# Reshaping a nanobody interface against MoaD

The target is bacterial MoaD, a small sulfur carrier protein of molybdenum cofactor biosynthesis.

Target sequence: MPTFRIPTPLRPYSGGNSQVQVSGDTVGDALDDLTGRYPELRQHLYDGHQLRNFVNIYLNQEDIRYGEGVATTVEEDDTLMIVPSIAGG

Starting nanobody: EVQVVESGGGLVQPGGSLRLSCAASGFSSSAIIKRMGWYRQAPGNQHERVAIIYRGGLQDYPDSVKGRFTISRDNAKNTGYLQMNSLKSEDTAVYYCATYIRDPDGAPVKYWGQGTQVTVSS

Computed backbone of the complex, before any changes:
Amino acid sequence: MPTFRIPTPLRPYSGGNSQVQVSGDTVGDALDDLTGRYPELRQHLYDGHQLRNFVNIYLNQEDIRYGEGVATTVEEDDTLMIVPSIAGG
Amino acid sequence: EVQVVESGGGLVQPGGSLRLSCAASGFSSSAIIKRMGWYRQAPGNQHERVAIIYRGGLQDYPDSVKGRFTISRDNAKNTGYLQMNSLKSEDTAVYYCATYIRDPDGAPVKYWGQGTQVTVSS
């Protein structure tokens, strides 16, 4: 089961959990599982149908933007980190 | 038997629009379409991802079509759509729909349609 690490400011919206085990074959599937269980996270992570520009997702410490974005494959025991940052745009 | 059927392809002038449809059927009522995707292949090229939509509504596009193509789905009808605007000759290809369907106790299985031709030419 892949695991999301939830940053401290978002933990009130994930039931207080710092980590959430999710299911999915891609980052997008994993995000869909996470936000389906914790709908309040959607407004903090998404802008309409896309991730917010200042929300970064790291898969095993690699930014998914350098891979296939949300289509990036996720394997069992992978760690996904939600990292808010000041994006260059 | 699971079936995936595309429709809506055709011949269009540059700058024009087309809407493709992808209907999925023949799977258990307890199965879930995890995601739907559109891929395309031009002669001499490999398959290129064009759009993916997840069950919760998240969408993903490569830069080559971003802003021009929009994917959507109607979960009640098990049907997906690709709205293609501002079409260019480079968009000429056979477009394939793929569905990722999971039974509650199984791994997701990918099912492909037969493809629909889109030709953009003056």

Residues are numbered sequentially along each chain, not by an antibody scheme. The site on MoaD spans helices and loops, mixing acidic residues (Asp25, Asp29, Asp32, Glu68), other polar ones (Thr26, Arg42, His49, Gln50) and a more hydrophobic surface (Leu31, Tyr46, Val70, Ala71).

The starting binder meets it mainly through CDR2, the second of its three binding loops. In addition, binder Arg35 in CDR1 and Arg49 in the framework form salt bridges with target Asp29 and Glu68, respectively.

Each trial alters the best design so far, called the parent sequence, and is compared with it. All structures and binding effects here are computed, not measured.

## Trial 1: R35Y, Y54H, G56D, Q59N

Together, these substitutions are predicted to destabilize the complex. In the parent sequence, Tyr54 of CDR2 hydrogen-bonds to target Thr26 and the Val70 backbone, while binder Gln59 pairs backbone to backbone with target His49. The variant cannot be placed reliably, but charge is a plausible problem: the binder gives up its Arg35 salt bridge and gains an acid near target Asp32.

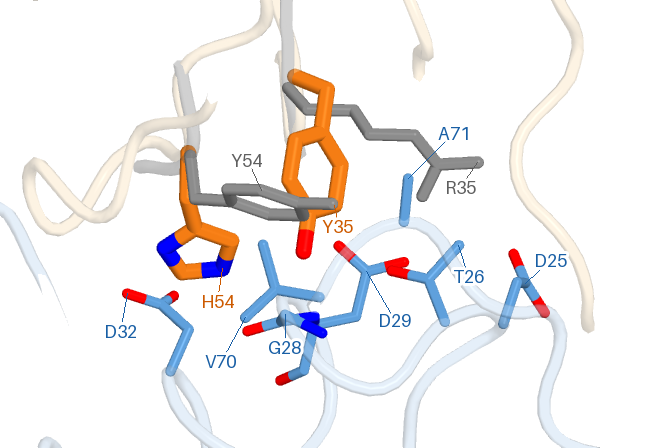
R35Y and Y54H overlaid on the parent pose near target Thr26, Asp29 and Val70, with old side chains gray, new ones orange and target residues blue. Here and below, any dashes link polar atoms that lie close in one sampled model; the text goes by what most predictions agree on, which may be fewer bonds.

## Trial 2: R35H, R55P, L58F, D60S

Predicted binding is weaker with this set. The parent's Leu58 rests against target Tyr46, Gln50 and Val70, and its Asp60 also meets Val70. No dependable arrangement emerges for the variant. Phenylalanine may fit the leucine's space poorly, proline may strain CDR2, and histidine is a short, mostly neutral replacement for arginine.

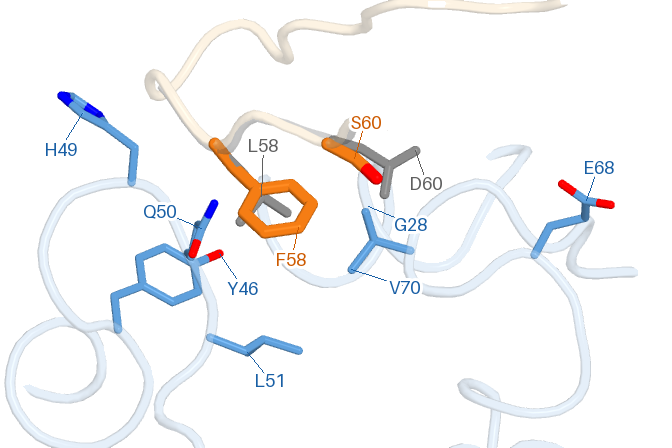
L58F and D60S laid onto the parent pose, beside target Tyr46, Gln50 and Val70.

## Trial 3: R55N, G56Y, L58Y, D60M

Computed binding goes down after these CDR2 substitutions. Binder Gly56 originally hydrogen-bonds through its backbone to target Asp32 and Arg42. Tyrosines here and at position 58 might crowd the closely fitted loop, though the variant's placement is too uncertain to tell.

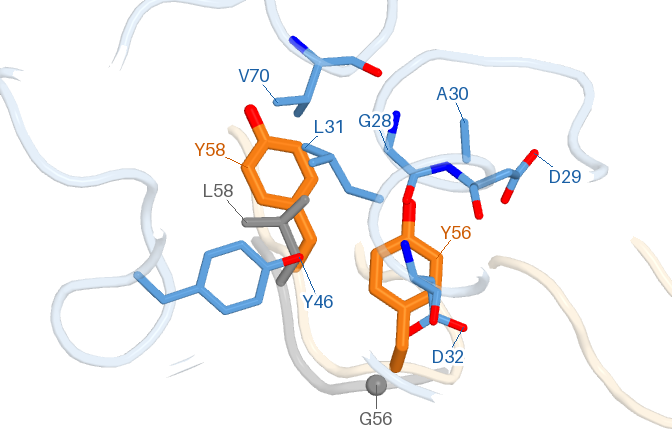
L58Y and G56Y superimposed on the parent pose, with target Asp32, Tyr46 and Val70.

## Trial 4: R35K, Y54P, L58H, D60F

This combination also weakens predicted binding. Lysine retains the charge at binder position 35, but proline removes the ring that lies on target Gly28 and Asp29, and histidine makes binder position 58 more polar. Without a trustworthy model of the complex, any of the substitutions could be responsible.

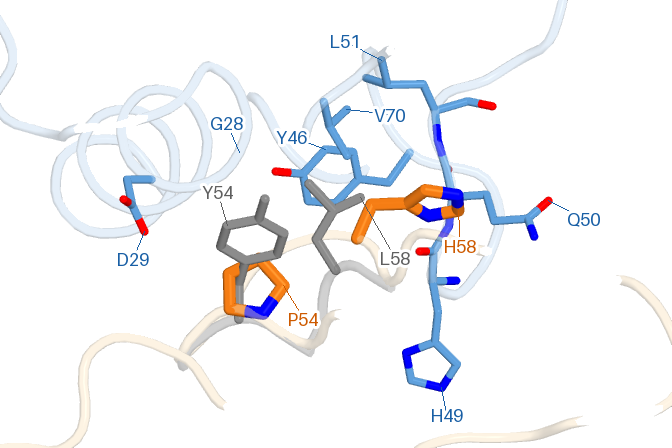
L58H and Y54P placed on the parent pose, near target Gly28, Asp29 and Tyr46.

## Trial 5: R35K, I52E, L58I, Q59M

The complex is predicted to be less stable with these substitutions. Binder Ile52, in CDR2, only grazes target Ala71, and glutamate there adds negative charge near an acidic site. Isoleucine at binder position 58 stays hydrophobic but branches closer to the backbone than leucine. Either could hurt, but the new contacts are unresolved.

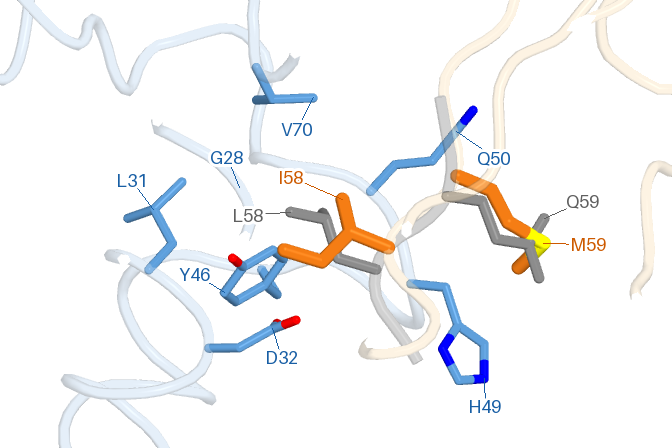
L58I and Q59M with target Tyr46, His49, Gln50 and Val70.

## Trial 6: R55F, G56H, G57Y, D60A

Computed binding is essentially unchanged, and the parent sequence stays. Binder His56 keeps the backbone hydrogen bond to target Asp32 and adds a side-chain one, but loses the bond to Arg42. Binder Tyr57 gives up glycine's bond to target His49, while Phe55 and Ala60 only brush the target.

Nearby, binder Tyr54 gains packing but loses its bond to target Thr26, and binder Leu58 trades target Gln50 and Val70 for Gly28. Gains and losses appear to cancel, so the loop's glycines are replaceable in at least this combination.

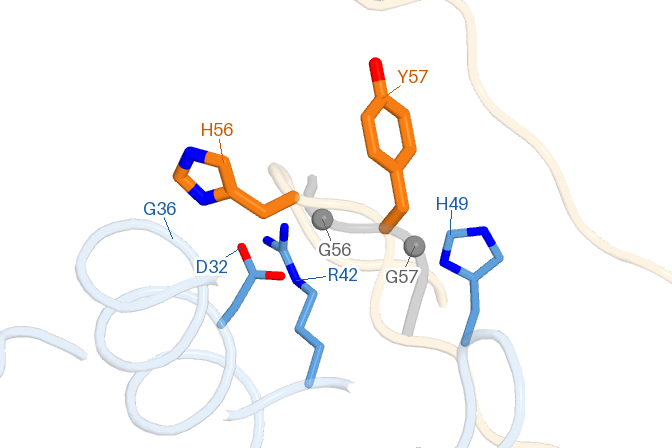
G56H and G57Y beside target Asp32, Arg42 and His49.

## Trial 7: R35N, G56K, D60L, Y61L

Here computed binding goes down, and no reliable pose is found. Binder Asn35 cannot form a salt bridge with target Asp29, and binder Lys56, though complementary to target Asp32, might be repelled by Arg42. The parent's Tyr61, in CDR2, has only a glancing contact with target Gln50 to lose.

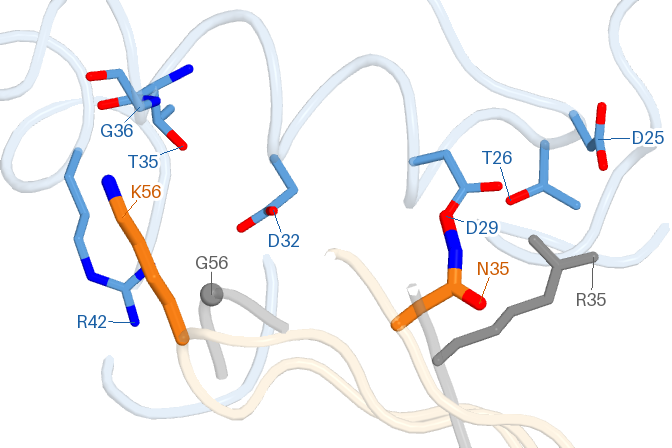
G56K and R35N with target Asp29, Asp32 and Arg42.

## Trial 8: Y54G, G57I, L58N, Y61F

These changes are predicted to destabilize the complex. Glycine strips binder position 54 of its ring, and asparagine replaces the leucine facing target Tyr46 and Val70 with a polar amide. Lost packing is a reasonable inference, although the variant's own contacts remain uncertain.

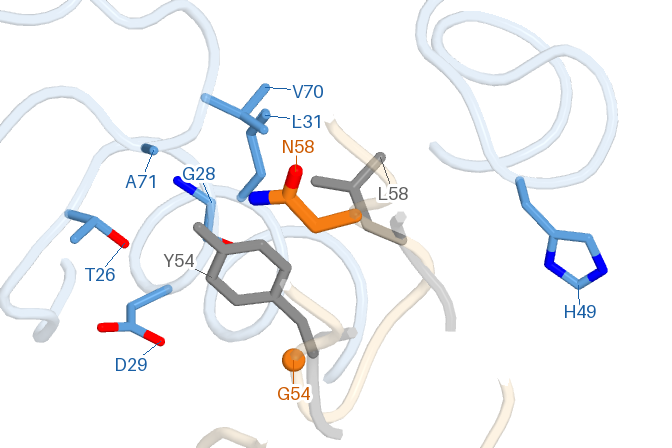
L58N and Y54G overlaid on the parent pose, near target Thr26, Gly28 and Val70.

## Trial 9: Y54H, Q59T, D60N, P108I

Predicted binding is much stronger, and this variant becomes the parent sequence. Binder His54 keeps the hydrogen bond to target Thr26 and the packing on Gly28 and Asp29, and now rests against Val70 instead of bonding to its backbone. Binder Thr59 preserves the backbone pairing with target His49 and adds hydrogen bonding to Gln50.

Where binder Asp60 leaned on target Val70, Asn60 bonds to the Glu68 backbone and contacts Ala71. An amide can donate a hydrogen bond that a carboxylate cannot, and probably eases repulsion near the glutamate. In CDR3, binder Ile108 lies against target Asp25, which proline scarcely reached. Binder Arg55 also gains a backbone bond to target Asp32, and binder Leu58 reaches target Leu31.

No single substitution can take the credit. Y54H also appeared in trial 1, which shows how little a group's outcome says about one member.

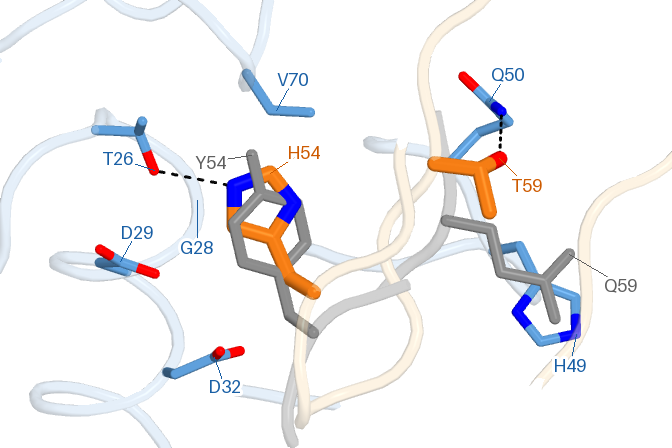
Y54H and Q59T with target Thr26, Asp29, His49 and Gln50.

## Trial 10: A107P

This single CDR3 substitution is predicted to stabilize the complex and is carried forward. Neither alanine nor proline makes a lasting contact with the target, so contacts do not explain the gain. Proline restricts backbone motion and may help position the neighbouring Ile108.

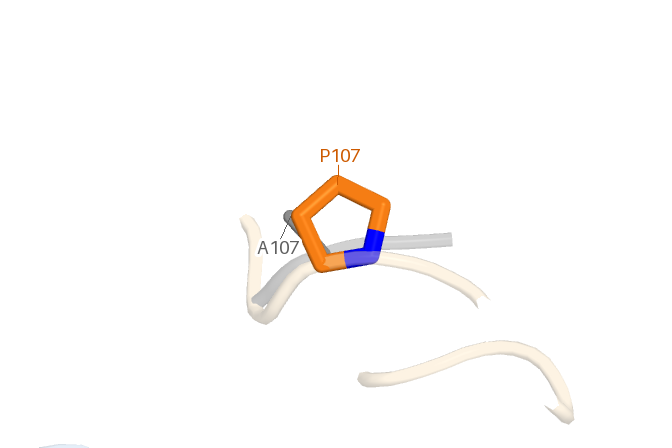
A107P, with no target residue close enough to draw.

## Trial 11: R55L, L58M, R102K, I108V

Computed binding drops sharply with this set. In the parent's CDR3, Arg102 hydrogen-bonds to target Ser23 and Ile108 meets target Asp25, contacts that the shorter lysine and valine may struggle to keep. The binder also loses a positive charge at 55 and leucine's shape at 58. The variant has no credible pose to help separate these effects.

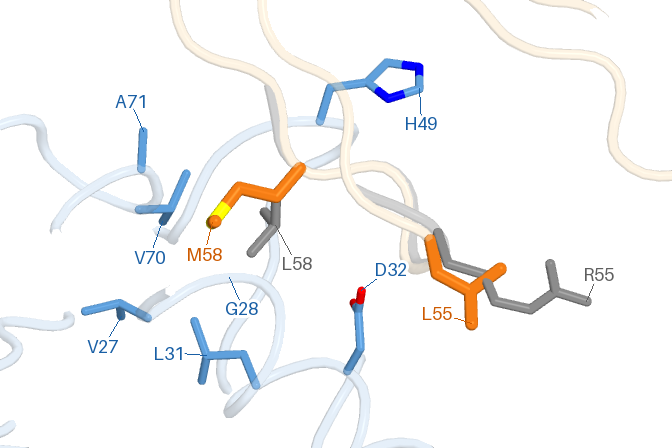
L58M and R55L laid onto the parent pose, beside target Leu31, Asp32 and Val70.

## Trial 12: P104G

Predicted binding holds about level, so the substitution is not kept. Neither residue at this CDR3 position engages the target steadily, and proline's rigidity seems to matter less here than at 107.

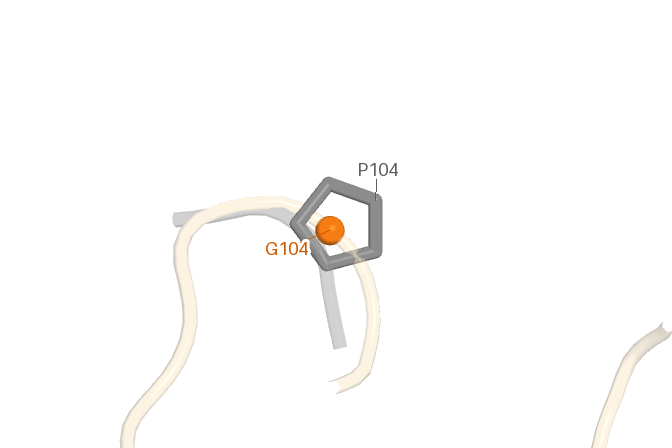
P104G, with no target residue near enough to show.

## Trial 13: R55Y

With tyrosine at this CDR2 position, predicted binding is weaker. The backbone hydrogen bond to target Asp32 survives, but binder Lys34 in CDR1 loses its packing against target Asp29. Arginine may contribute through longer-range attraction to these aspartates. Phenylalanine was tolerated in trial 6, but in a different parent and alongside changes that could have compensated.

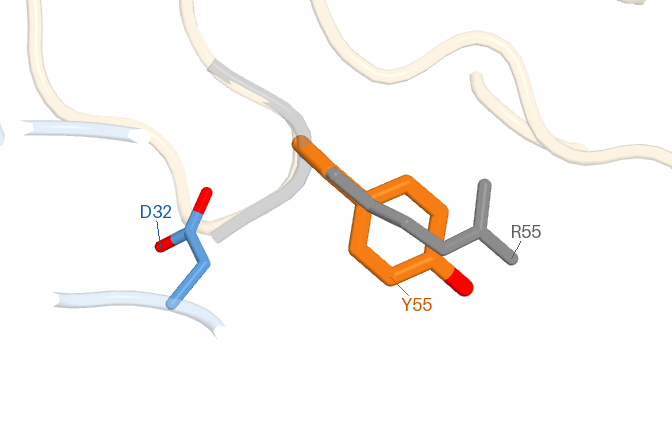
R55Y beside target Asp32.

## Trial 14: R55E

Reversing the charge is predicted to destabilize the complex greatly. The binder can no longer be placed with confidence, plausibly because glutamate repels target Asp32. The single substitutions at 55 now suggest an order: positive arginine first, neutral tyrosine next and negative glutamate last.

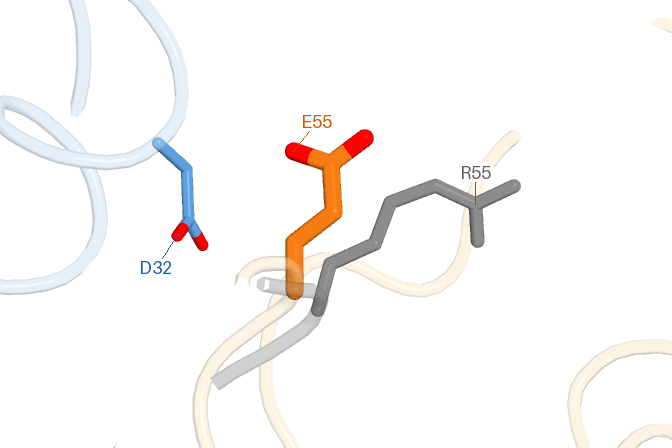
R55E superimposed on the parent pose, next to target Asp32.

## Trial 15: H54F, G56S, N60Y, I108L

Predicted binding is far weaker for this variant. Binder Phe54 keeps histidine's packing but cannot hydrogen-bond to target Thr26. Binder Tyr60 spreads over target Glu68, Gly69 and Ala71, without asparagine's bond to the backbone. Binder Ser56 bonds to target Asp32, but glycine's backbone bonds to Asp32 and Arg42 are gone.

Binder Leu108 hardly reaches target Asp25, and binder Lys34 and Arg35 lose packing on target Asp29 and Thr26, respectively. Aromatic surface appears to be a poor exchange for these polar contacts.

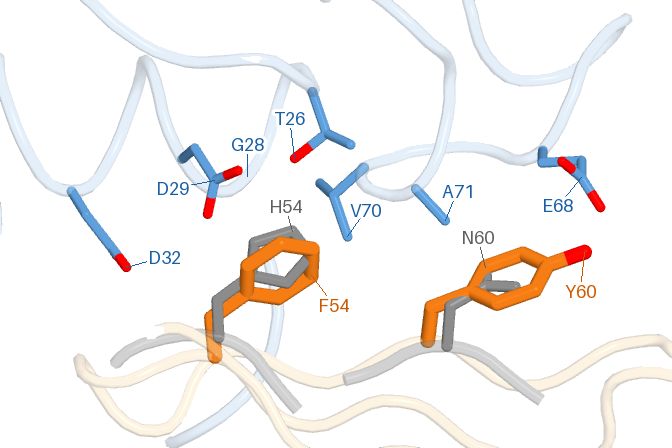
H54F and N60Y with target Thr26, Asp29, Glu68 and Ala71.

## Trial 16: I52W, H54R, G57H, L58I

Computed binding goes down steeply after these CDR2 substitutions. Tryptophan adds bulk near target Ala71, arginine replaces the compact ring lying over target Gly28 and Asp29, and isoleucine reshapes the hydrophobic contact at binder position 58. Poor fit is plausible, but the model is too uncertain to confirm it.

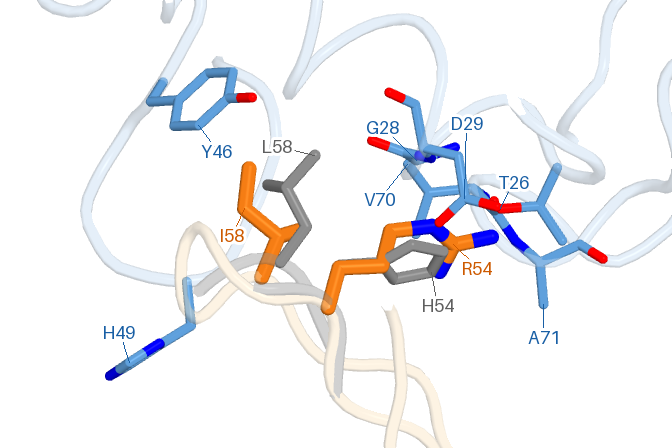
H54R and L58I placed on the parent pose, near target Thr26, Tyr46 and Val70.

## Trial 17: Y100F

Removing this CDR3 hydroxyl leaves computed binding about the same, and the parent sequence is retained. Neither ring holds a persistent contact with the target, which fits the neutral result.

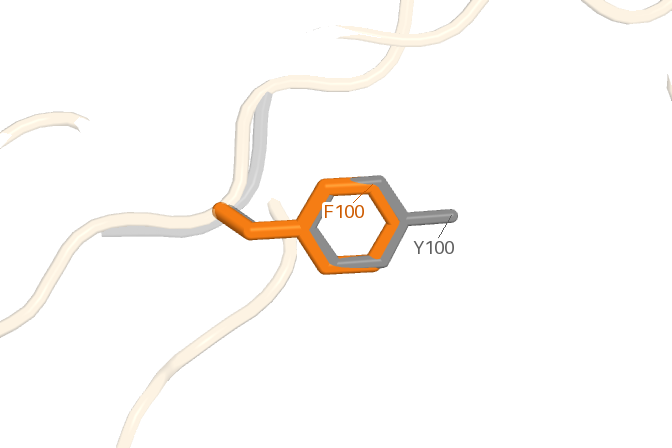
Y100F, with no target residue within drawing range.

## Trial 18: H54F, G56S, N60Y, D103E

This set is predicted to destabilize the complex markedly. As in trial 15, binder Phe54, Ser56 and Tyr60 forfeit hydrogen bonds to target Thr26, Arg42 and Glu68, respectively. Binder Arg35, Leu58 and Thr59 also lose some packing, while position 103 in CDR3 has no steady contact before or after. Because Ile108 is intact this time, the three shared substitutions are the likely cause, though their individual effects are unknown.

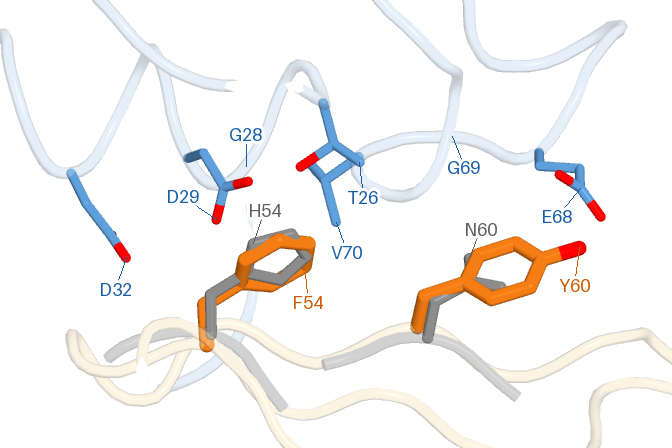
H54F and N60Y beside target Thr26, Glu68, Gly69 and Val70.

## The final design

The best design is the one from trial 10, carrying Y54H, Q59T, D60N, A107P and P108I. Its predicted binding is much stronger than that of the starting nanobody, and its interface is modelled with moderate confidence.

Final sequence: EVQVVESGGGLVQPGGSLRLSCAASGFSSSAIIKRMGWYRQAPGNQHERVAIIHRGGLTNYPDSVKGRFTISRDNAKNTGYLQMNSLKSEDTAVYYCATYIRDPDGPIVKYWGQGTQVTVSS

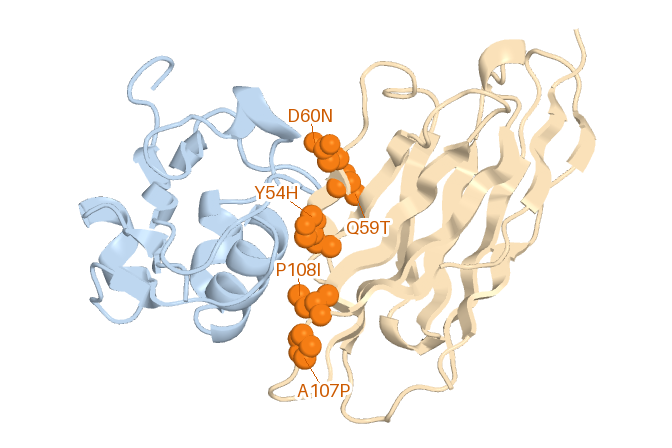
The whole final complex, with the target pale blue, the binder pale orange and the side chains that differ from the start as orange spheres.

## What MoaD wants from a binder

The predictions favor an interface carried by CDR2, with compact hydrogen-bonding side chains around a hydrophobic centre. Binder His54, Thr59 and Asn60 bond to target Thr26, Gln50 and the Glu68 backbone, respectively, while binder Leu58 sits against target Leu31, Tyr46 and Val70. Every variant replacing that leucine fares worse, though none changes it alone. The loop's backbone also bonds to target Asp32, Arg42 and His49, an arrangement that glycines at binder positions 56 and 57 support.

Around this centre, the models favor positive charge facing the acidic surface. Binder Arg35 and Arg49 supply salt bridges, and Arg55 outperforms both single replacements tried. In CDR3, Arg102 reaches target Ser23, Ile108 covers target Asp25, and proline at 107 improves predicted binding without a steady contact.

The clearest thing to avoid is an acid at binder position 55. With less certainty, because the substitutions come in groups, the predictions also disfavor reshaping Leu58 and trading the hydrogen bonds of His54 and Asn60 for larger aromatic rings.